# Nanobody mutations against a Rhodococcus ArsR-family regulator

The surface covered by this nanobody spans helices, a loop and neighbouring strands of its target, an ArsR-family DNA-binding transcriptional regulator from Rhodococcus. All structures and effects described here are predictions from modelling, and none has been checked by experiment.

Target sequence: MPEQHTEIRRPSLPLADVLKALGDPTRLEIIRQMSVDGEVACTTLEKTLHVSKATISYHIKTLHNVDLVTIRKEGRFYFYALRADALEAYVPGFSAHLRTLPRI

Starting nanobody: QVQLVESGGGLVQPGGSLRLSCAASGISISDYKVGWYRQAPGKQRELVARSTSVGITGYADSVKGRFTISRDNDKSTVYLQMNSLKPEDTAVYYCNIEIFEVEEPLYSESWGQGTQVTVSS

A model of the two together, with the target as the first chain:
């Protein structure tokens, strides 16, 4: 193969990155709660997941980096919402299926 | 301290091209979502293009196919290549970075001061 400076490289397949972002029990539960409740407060996730704000923010960053969530900050409070249309475009039917499952 | 400085704006005829640059200092852009927004006189600021670190991009319908966002992580610089420019593209263009931290504030946004693009016949 040619050297890195001259290599013609196809773009990464975004679906693989999205699937990696979905491939975590904590992130799946965050998505499920957003699918059921719409916008979810960080403090709610702290209670239901029994983890710190920093841990939740790390998971949100991972979902945000694949364009699946939005963040609203109000003072020291954080609120997270699913970009449902984006998730449906990548993985049709996924969020609807998650809503039918017990807590992950 | 994070600072974003846009450049590359100017006056161009319809059908022309411009390349905007946004140099970030005080932060590496490699892990964060970056974007370009614009605001025309009398209008609300609107998203033009966005890019995540894994290469996911999105565009406003009005610019799709004509504009391309890209980034050079080594130079901490974001680009907007604007082709087939129309008078309707006249606006101040702003770059934006969405920042995550391990300590408060866990999430914030940083904005540039803007660069003017004018498309006039």
């Amino acid at each position: 193969m040619p050297e890195q400076h001259t290599e013609i490289r196809r773009p990464s397949l975004p679906l693989a990155d999205v699937l990696k972002a979905l491939g975590d029990p904590t992130r799946l539960e965050i998505i499920r709660q957003m699918s059921v409740d719409g916008e979810v407060a960080c403090t709610t996730l702290e209670k239901t997941l029994h983890v710190s704000k920093a841990t939740i923010s790390y998971h949100i960053k991972t979902l945000h980096n694949v364009d699946l969530v939005t963040i609203r900050k109000e003072g020291r409070f954080y609120f997270y919402a699913l970009r449902a249309d984006a998730l449906e475009a990548y993985v049709p039917g996924f969020s609807a299926h998650l809503r039918t499952l017990p807590r992950i | 301290q994070v600072q974003l400085v846009e450049s590359g704006g100017g006056l161009v005829q319809p059908g022309g091209s411009l390349r905007l640059s946004c140099a970030a200092s005080g932060i590496s852009i490699s892990d964060y979502k970056v974007g370009w927004y614009r605001q025309a006189p009398g209008k609300q600021r609107e998203l033009v293009a966005r890019s995540t670190s894994v290469g996911i991009t999105g565009y406003a319908d009005s610019v799709k196919g004509r504009f391309t966002i890209s980034r050079d992580n080594d130079k901490s610089t974001v680009y907007l290549q604007m082709n087939s420019l129309k008078p309707e593209d006249t606006a101040v263009y702003y770059c934006n970075i969405e920042i995550f931290e391990v300590e408060e504030p866990l999430y914030s946004e940083s904005w540039g001061q803007g660069t003017q693009v004018t498309v006039s016949s």

Numbering is sequential along each chain, with no antibody scheme applied. At the start, CDR1 and CDR2 meet target Pro14, Asp17 and the stretch from His64 to Asp67. CDR3 lies across helical Lys53, Ser57, Lys61 and His64 of the target and reaches its strand residues Ile71 and Tyr78. Each variant mutates the template, meaning the best design so far, and is compared with it.

## 1. D31G and V102P

This pair is predicted to be severely damaging. In a shifted pose, CDR3 Pro102 lies against target Ser57, Tyr58 and Lys61, where valine only grazed Ala54, and CDR1 Gly31 gains a backbone hydrogen bond to Lys61. However, binder Ser53 and Glu104 lose their hydrogen bonds to target Asn65 and Tyr78. Which mutation is responsible is unclear.

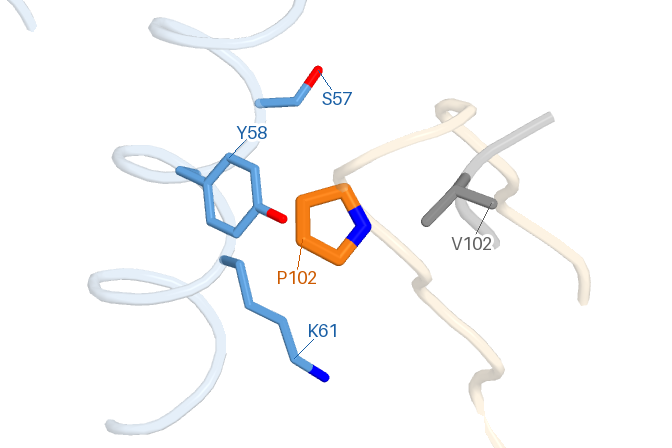
V102P near target Ser57, Tyr58 and Lys61 (blue), with the old side chain (gray) overlaid on the pose of the new one (orange). Each close-up shows one of several predicted models, with close polar atoms joined by dashes; the description keeps to bonds found in a majority of the models.

## 2. S53A, E104K and L106V

The prediction for these mutations is severe damage, with no reliable binding pose. Alanine cannot keep CDR2 Ser53's hydrogen bond to target Asn65. In CDR3, lysine reverses the charge of a glutamate bonded to target Tyr78, while valine shortens a leucine resting on Lys53, Ser57 and Tyr78.

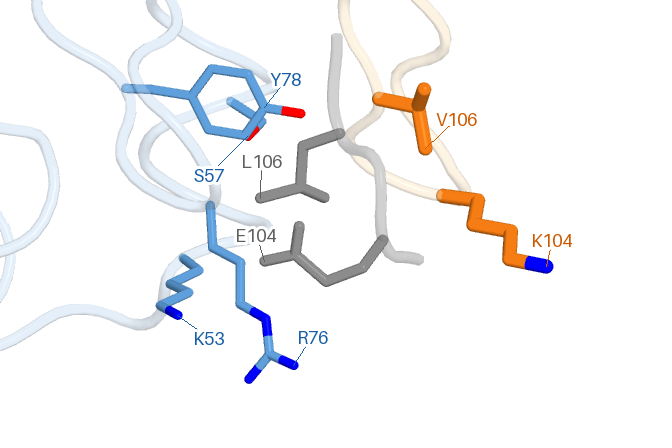
L106V and E104K beside target Lys53, Ser57, Arg76 and Tyr78.

## 3. R50K, S53H, I56W and F100H

Together these are predicted to be highly damaging, and the complex cannot be modelled confidently. Binder Arg50 had formed a salt bridge with target Asp67, and Ser53 a hydrogen bond with Asn65. Tryptophan may crowd Ile56's site on target Pro14 and Val66, while histidine makes Phe100's site against Lys61, His64 and Ile71 more polar.

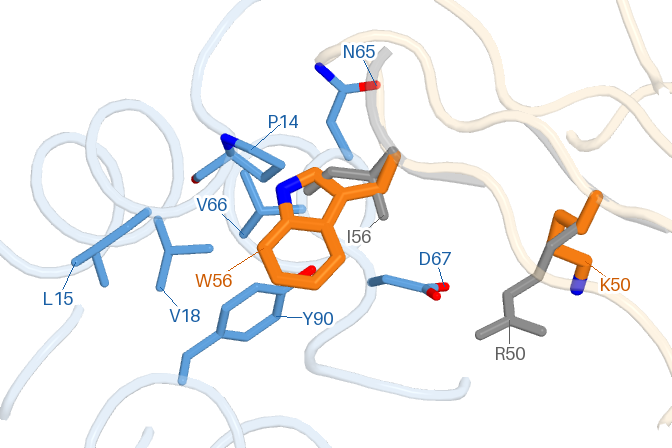
I56W and R50K, overlaid on the earlier pose near target Pro14, Val66 and Asp67.

## 4. K33F, V54I and F100L

This combination is predicted to be tolerated, with no real gain, so the template stays. CDR1 Phe33 keeps lysine's contact with target His64 but gives up its salt bridge to Asp67. Binder Ile54 reaches target Asn65 as well as Asp17, and Leu100 adds Ile60 and a backbone hydrogen bond to Lys61. Gains and losses may cancel.

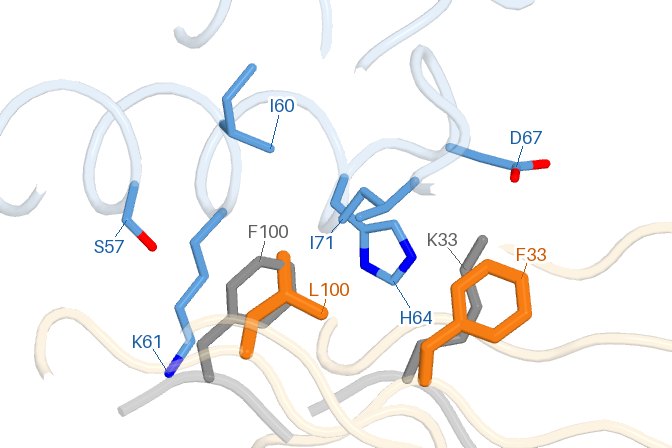
F100L and K33F around target Ile60, Lys61, His64, Asp67 and Ile71.

## 5. K33Q and L106T

Heavy damage is predicted for this pair. Neutral Gln33 loses the salt bridge to target Asp67. Thr106, smaller and more polar than leucine, only brushes target Tyr78 and loses the backbone hydrogen bond to it. The nanobody shifts, and its Thr52 and Ser53 no longer hydrogen-bond to target Asn65.

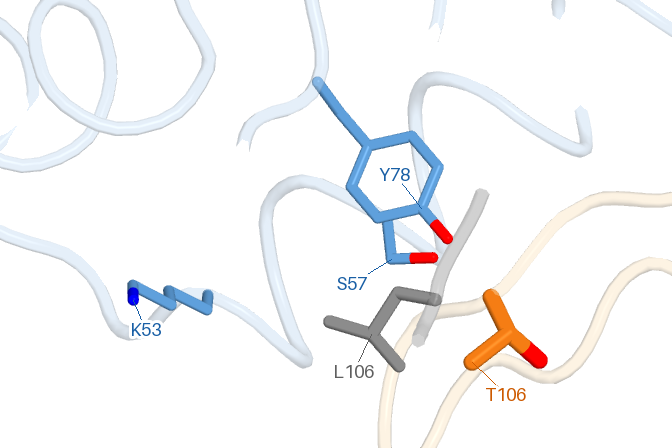
L106T next to target Lys53, Ser57 and Tyr78.

## 6. E104L and Y107F

These CDR3 mutations are predicted to be very damaging, leaving no dependable pose. Leucine cannot reproduce Glu104's side-chain hydrogen bonding to target Tyr78. Phenylalanine keeps the ring that lay on target Ile71 and Tyr78 but drops its hydroxyl. Their effects cannot be separated.

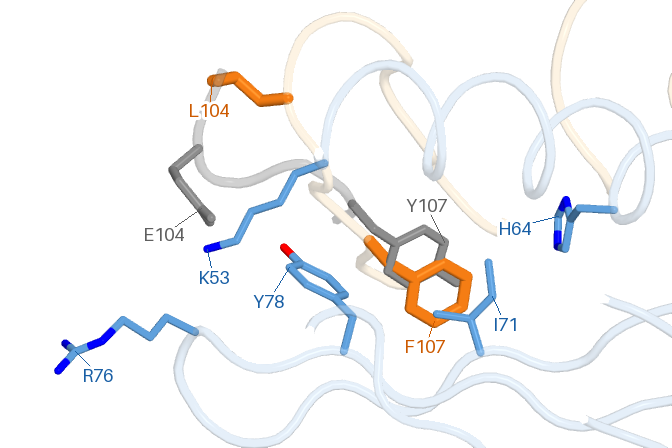
Y107F and E104L near target Ile71, Arg76 and Tyr78.

## 7. K33F, S53K and L106F

The trio is predicted to be severely damaging and yields no trustworthy pose. K33F was tolerated in the company of other mutations in variant 4, which casts suspicion on the remaining two. They put a long, charged side chain beside target Asn65 and a bulky ring in leucine's place by Ser57 and Tyr78.

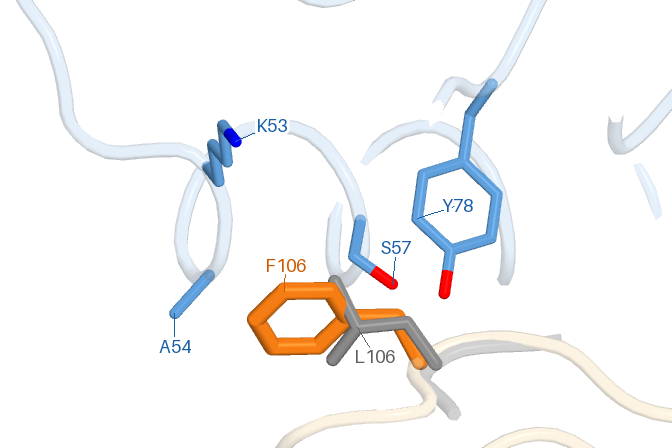
L106F beside target Lys53, Ala54, Ser57 and Tyr78.

## 8. D31K, R50H, S53Y and Y107F

This set is predicted to be strongly damaging. Binder Tyr53 and Phe107 keep their predecessors' partners, and Lys31 remains marginal, near the like-charged target Lys61. His50 replaces arginine's salt bridge to target Asp67 with a hydrogen bond. That weaker pairing may contribute, though the pose also shifts and binder Glu104 stops resting on target Tyr78.

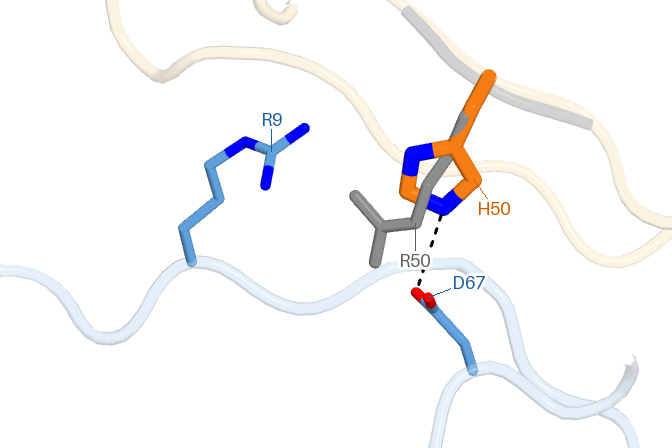
R50H near target Arg9 and Asp67, with the old binder overlaid on the new pose.

## 9. V54L, I56V and L106Y

A strongly damaging effect is predicted here. In CDR2, Leu54 adds contact with target Asn65, and Val56 still covers Pro14 and Val66. The clearer loss is in CDR3, where Tyr106 scarcely reaches target Tyr78 and lacks leucine's backbone hydrogen bond. The pose moves, and binder Glu104 and Ser53 let go of target Tyr78 and Asn65, respectively.

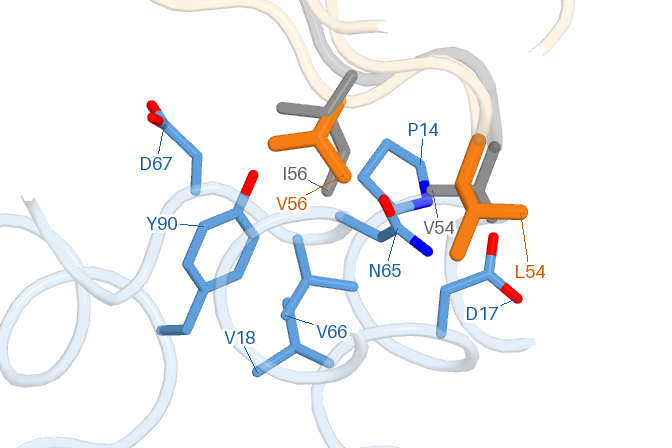
I56V and V54L near target Pro14, Asp17, Asn65 and Val66.

## 10. F100L and L106Y

The pair is predicted to be highly damaging, and no convincing pose emerges. Leu100 sat against target Ile60 and Ile71 in variant 4, whereas Tyr106 lost its hold on target Tyr78 in variant 9. This suggests, without isolating it, that replacing Leu106 is costly on this template.

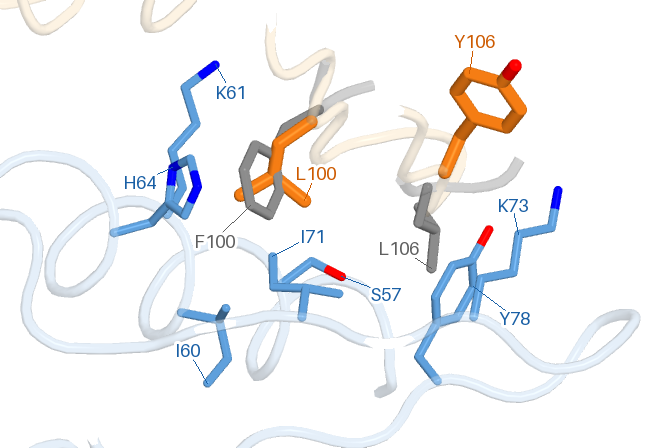
F100L and L106Y among target Ile60, His64, Ile71, Lys73 and Tyr78.

## 11. S53A, V54I and F100M

These mutations are predicted to be advantageous, and the variant becomes the template. Binder Ala53 gives up the hydrogen bond to target Asn65, but Ile54 now leans on that residue. Flexible, hydrophobic Met100 keeps phenylalanine's partners and adds target Ile60. Binder Asp31 and Glu101 gain backbone hydrogen bonds to target Lys61 and Ser57. Closer packing plausibly outweighs the lost bond.

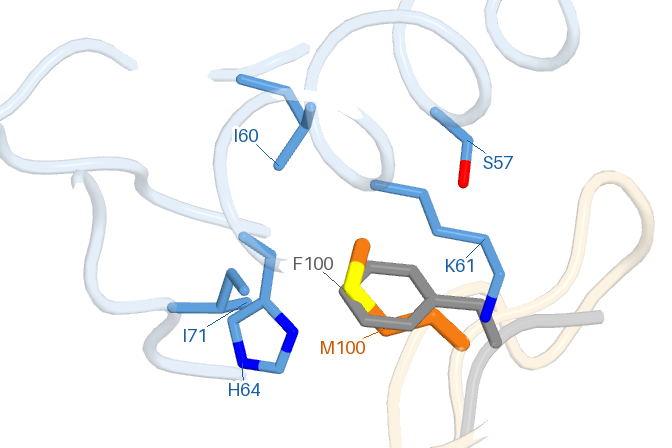
F100M against target Ser57, Ile60, Lys61, His64 and Ile71.

## 12. G58R and M100F

Severe damage is predicted for this variant. CDR2 Arg58 forms a salt bridge with target Asp85, where glycine had no lasting contact. The restored Phe100 keeps methionine's partners, adding target Ser57 and a backbone hydrogen bond to Lys61. Binder Asp31 and Val102 lose contacts, but the changes do not readily explain so large a drop.

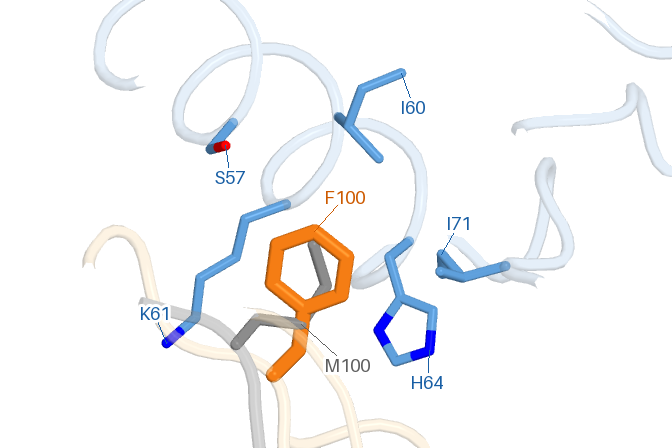
M100F against target Ser57, Ile60, Lys61, His64 and Ile71.

## 13. S30K and G58R

Both together are predicted to be tolerated, leaving the template unchanged. CDR1 Lys30, like serine, makes no stable contact. Binder Arg58 now pairs with target Asp67 but also approaches the positive Arg83, so repulsion may offset the attraction.

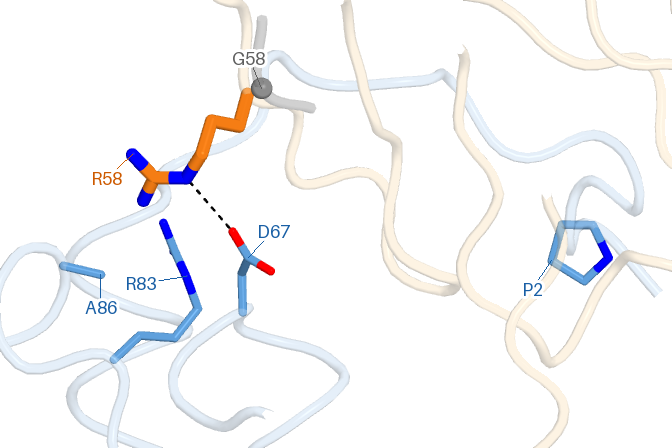
G58R near target Asp67, Arg83 and Ala86.

## 14. G58R, M100F, P105V and L106Y

This combination is predicted to be advantageous and is carried forward. The pose shifts, and binder Val105, replacing a peripheral proline, takes over Leu106's job: it rests on target Lys53, Ala54 and Ser57 and makes a backbone hydrogen bond to Tyr78. Binder Tyr106 and Arg58 make only glancing contact, while Phe100 adds a backbone bond to target Lys61.

Unlike proline, valine has a backbone NH to donate, which may explain why Leu106 can now be replaced. Relative to variant 12, the CDR3 pair P105V and L106Y makes the difference, but neither is tested alone.

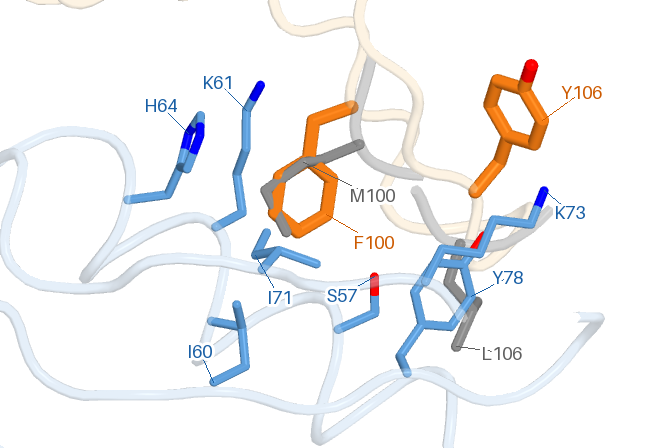
M100F and L106Y among target Ile60, Lys61, Ile71, Lys73 and Tyr78.

## 15. R50N, T52I and I54G

These CDR2 mutations are predicted to be very damaging. None of the new residues holds the target, so the salt bridge to Asp67, the hydrogen bond to the Asn65 backbone and the packing on Asp17 all disappear. The nanobody moves, and its framework meets target Ile8, Arg9 and Arg10, apparently a poor substitute.

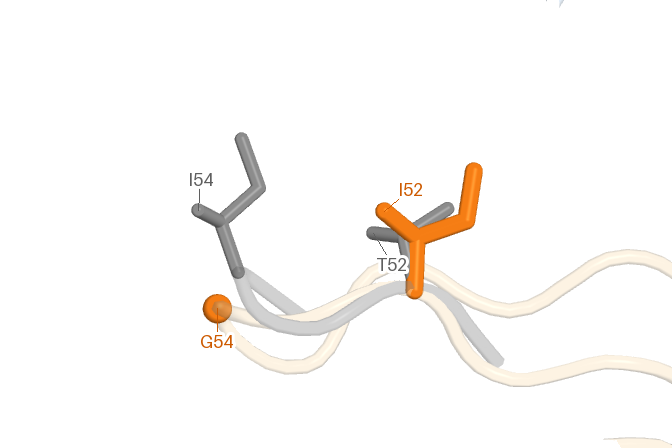
T52I and I54G, with the old binder overlaid on the new pose and no target residue close enough to show.

## 16. K33A and V102P

The predicted effect is advantageous, and this variant becomes the template. Binder Ala33 surrenders lysine's bonds to target His64 and Asp67 but removes a positive charge near Arg83, and binder Arg50 picks up a hydrogen bond to His64. Pro102 keeps valine's contacts with target Ser57, Tyr58 and Lys61, perhaps while stiffening CDR3. V102P also appeared in the damaging variant 1, so its value may depend on context.

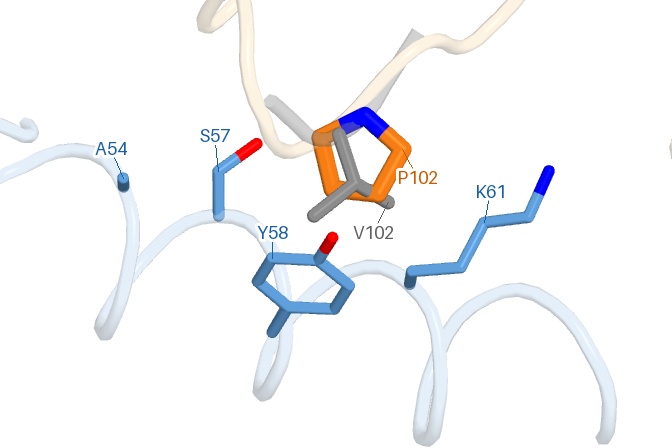
V102P against target Ala54, Ser57, Tyr58 and Lys61.

## 17. E98Y and Y107W

Enlarging these CDR3 residues is predicted to be severely damaging, with no credible pose. Tyrosine removes the carboxylate that hydrogen-bonded to target His64, and tryptophan may be too large for Tyr107's place on target Ile71 and Tyr78.

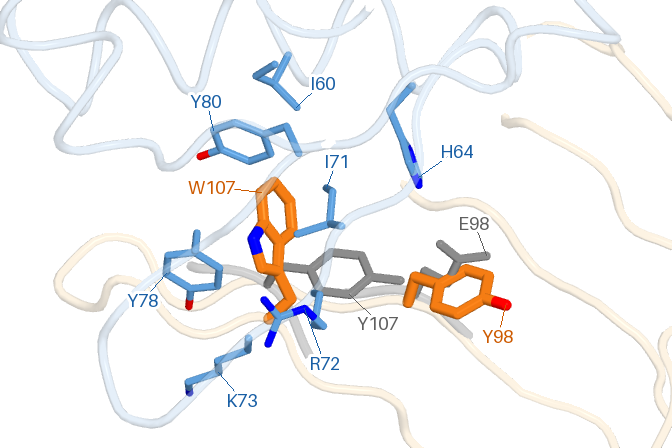
Y107W and E98Y, overlaid on the earlier pose near target His64, Ile71 and Tyr78.

## What the predictions favor

The best design is variant 16, predicted to be far better than the start and to have a confident interface. It carries K33A, S53A, V54I, G58R, V102P, P105V and L106Y.

Final nanobody: QVQLVESGGGLVQPGGSLRLSCAASGISISDYAVGWYRQAPGKQRELVARSTAIGITRYADSVKGRFTISRDNDKSTVYLQMNSLKPEDTAVYYCNIEIFEPEEVYYSESWGQGTQVTVSS

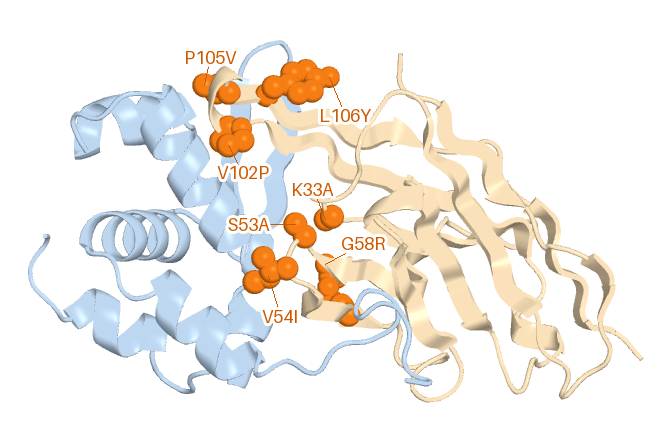
The final complex, with the target pale blue, the binder pale orange and side chains that differ from the start as orange spheres.

In CDR3, the predictions favor a hydrophobic residue at 100, phenylalanine or methionine, against target Ile60, Lys61, His64 and Ile71. They also favor an aliphatic residue at 105 or 106 that lies by target Lys53 and bonds through its backbone to Tyr78, with binder Tyr107 covering Ile71 and Tyr78. Binder Glu98 supplies a polar partner for target His64, while Pro102 and Glu103 engage target Tyr58.

In CDR2, the favored arrangement has Arg50 pairing with target Asp67, Thr52 bonding to the Asn65 backbone, and isoleucines at 54 and 56 covering target Asp17, Asn65 and Val66. The original side-chain bonds of binder Lys33 and Ser53 appear dispensable.

The predictions argue against removing these CDR2 anchors, losing the backbone bond to target Tyr78 without a replacement, or enlarging binder residues 98 and 107 together. Extra positive charge near target Asp67 may bring little because Arg83 is close by. Since every variant combines mutations, these preferences for individual positions remain inferences.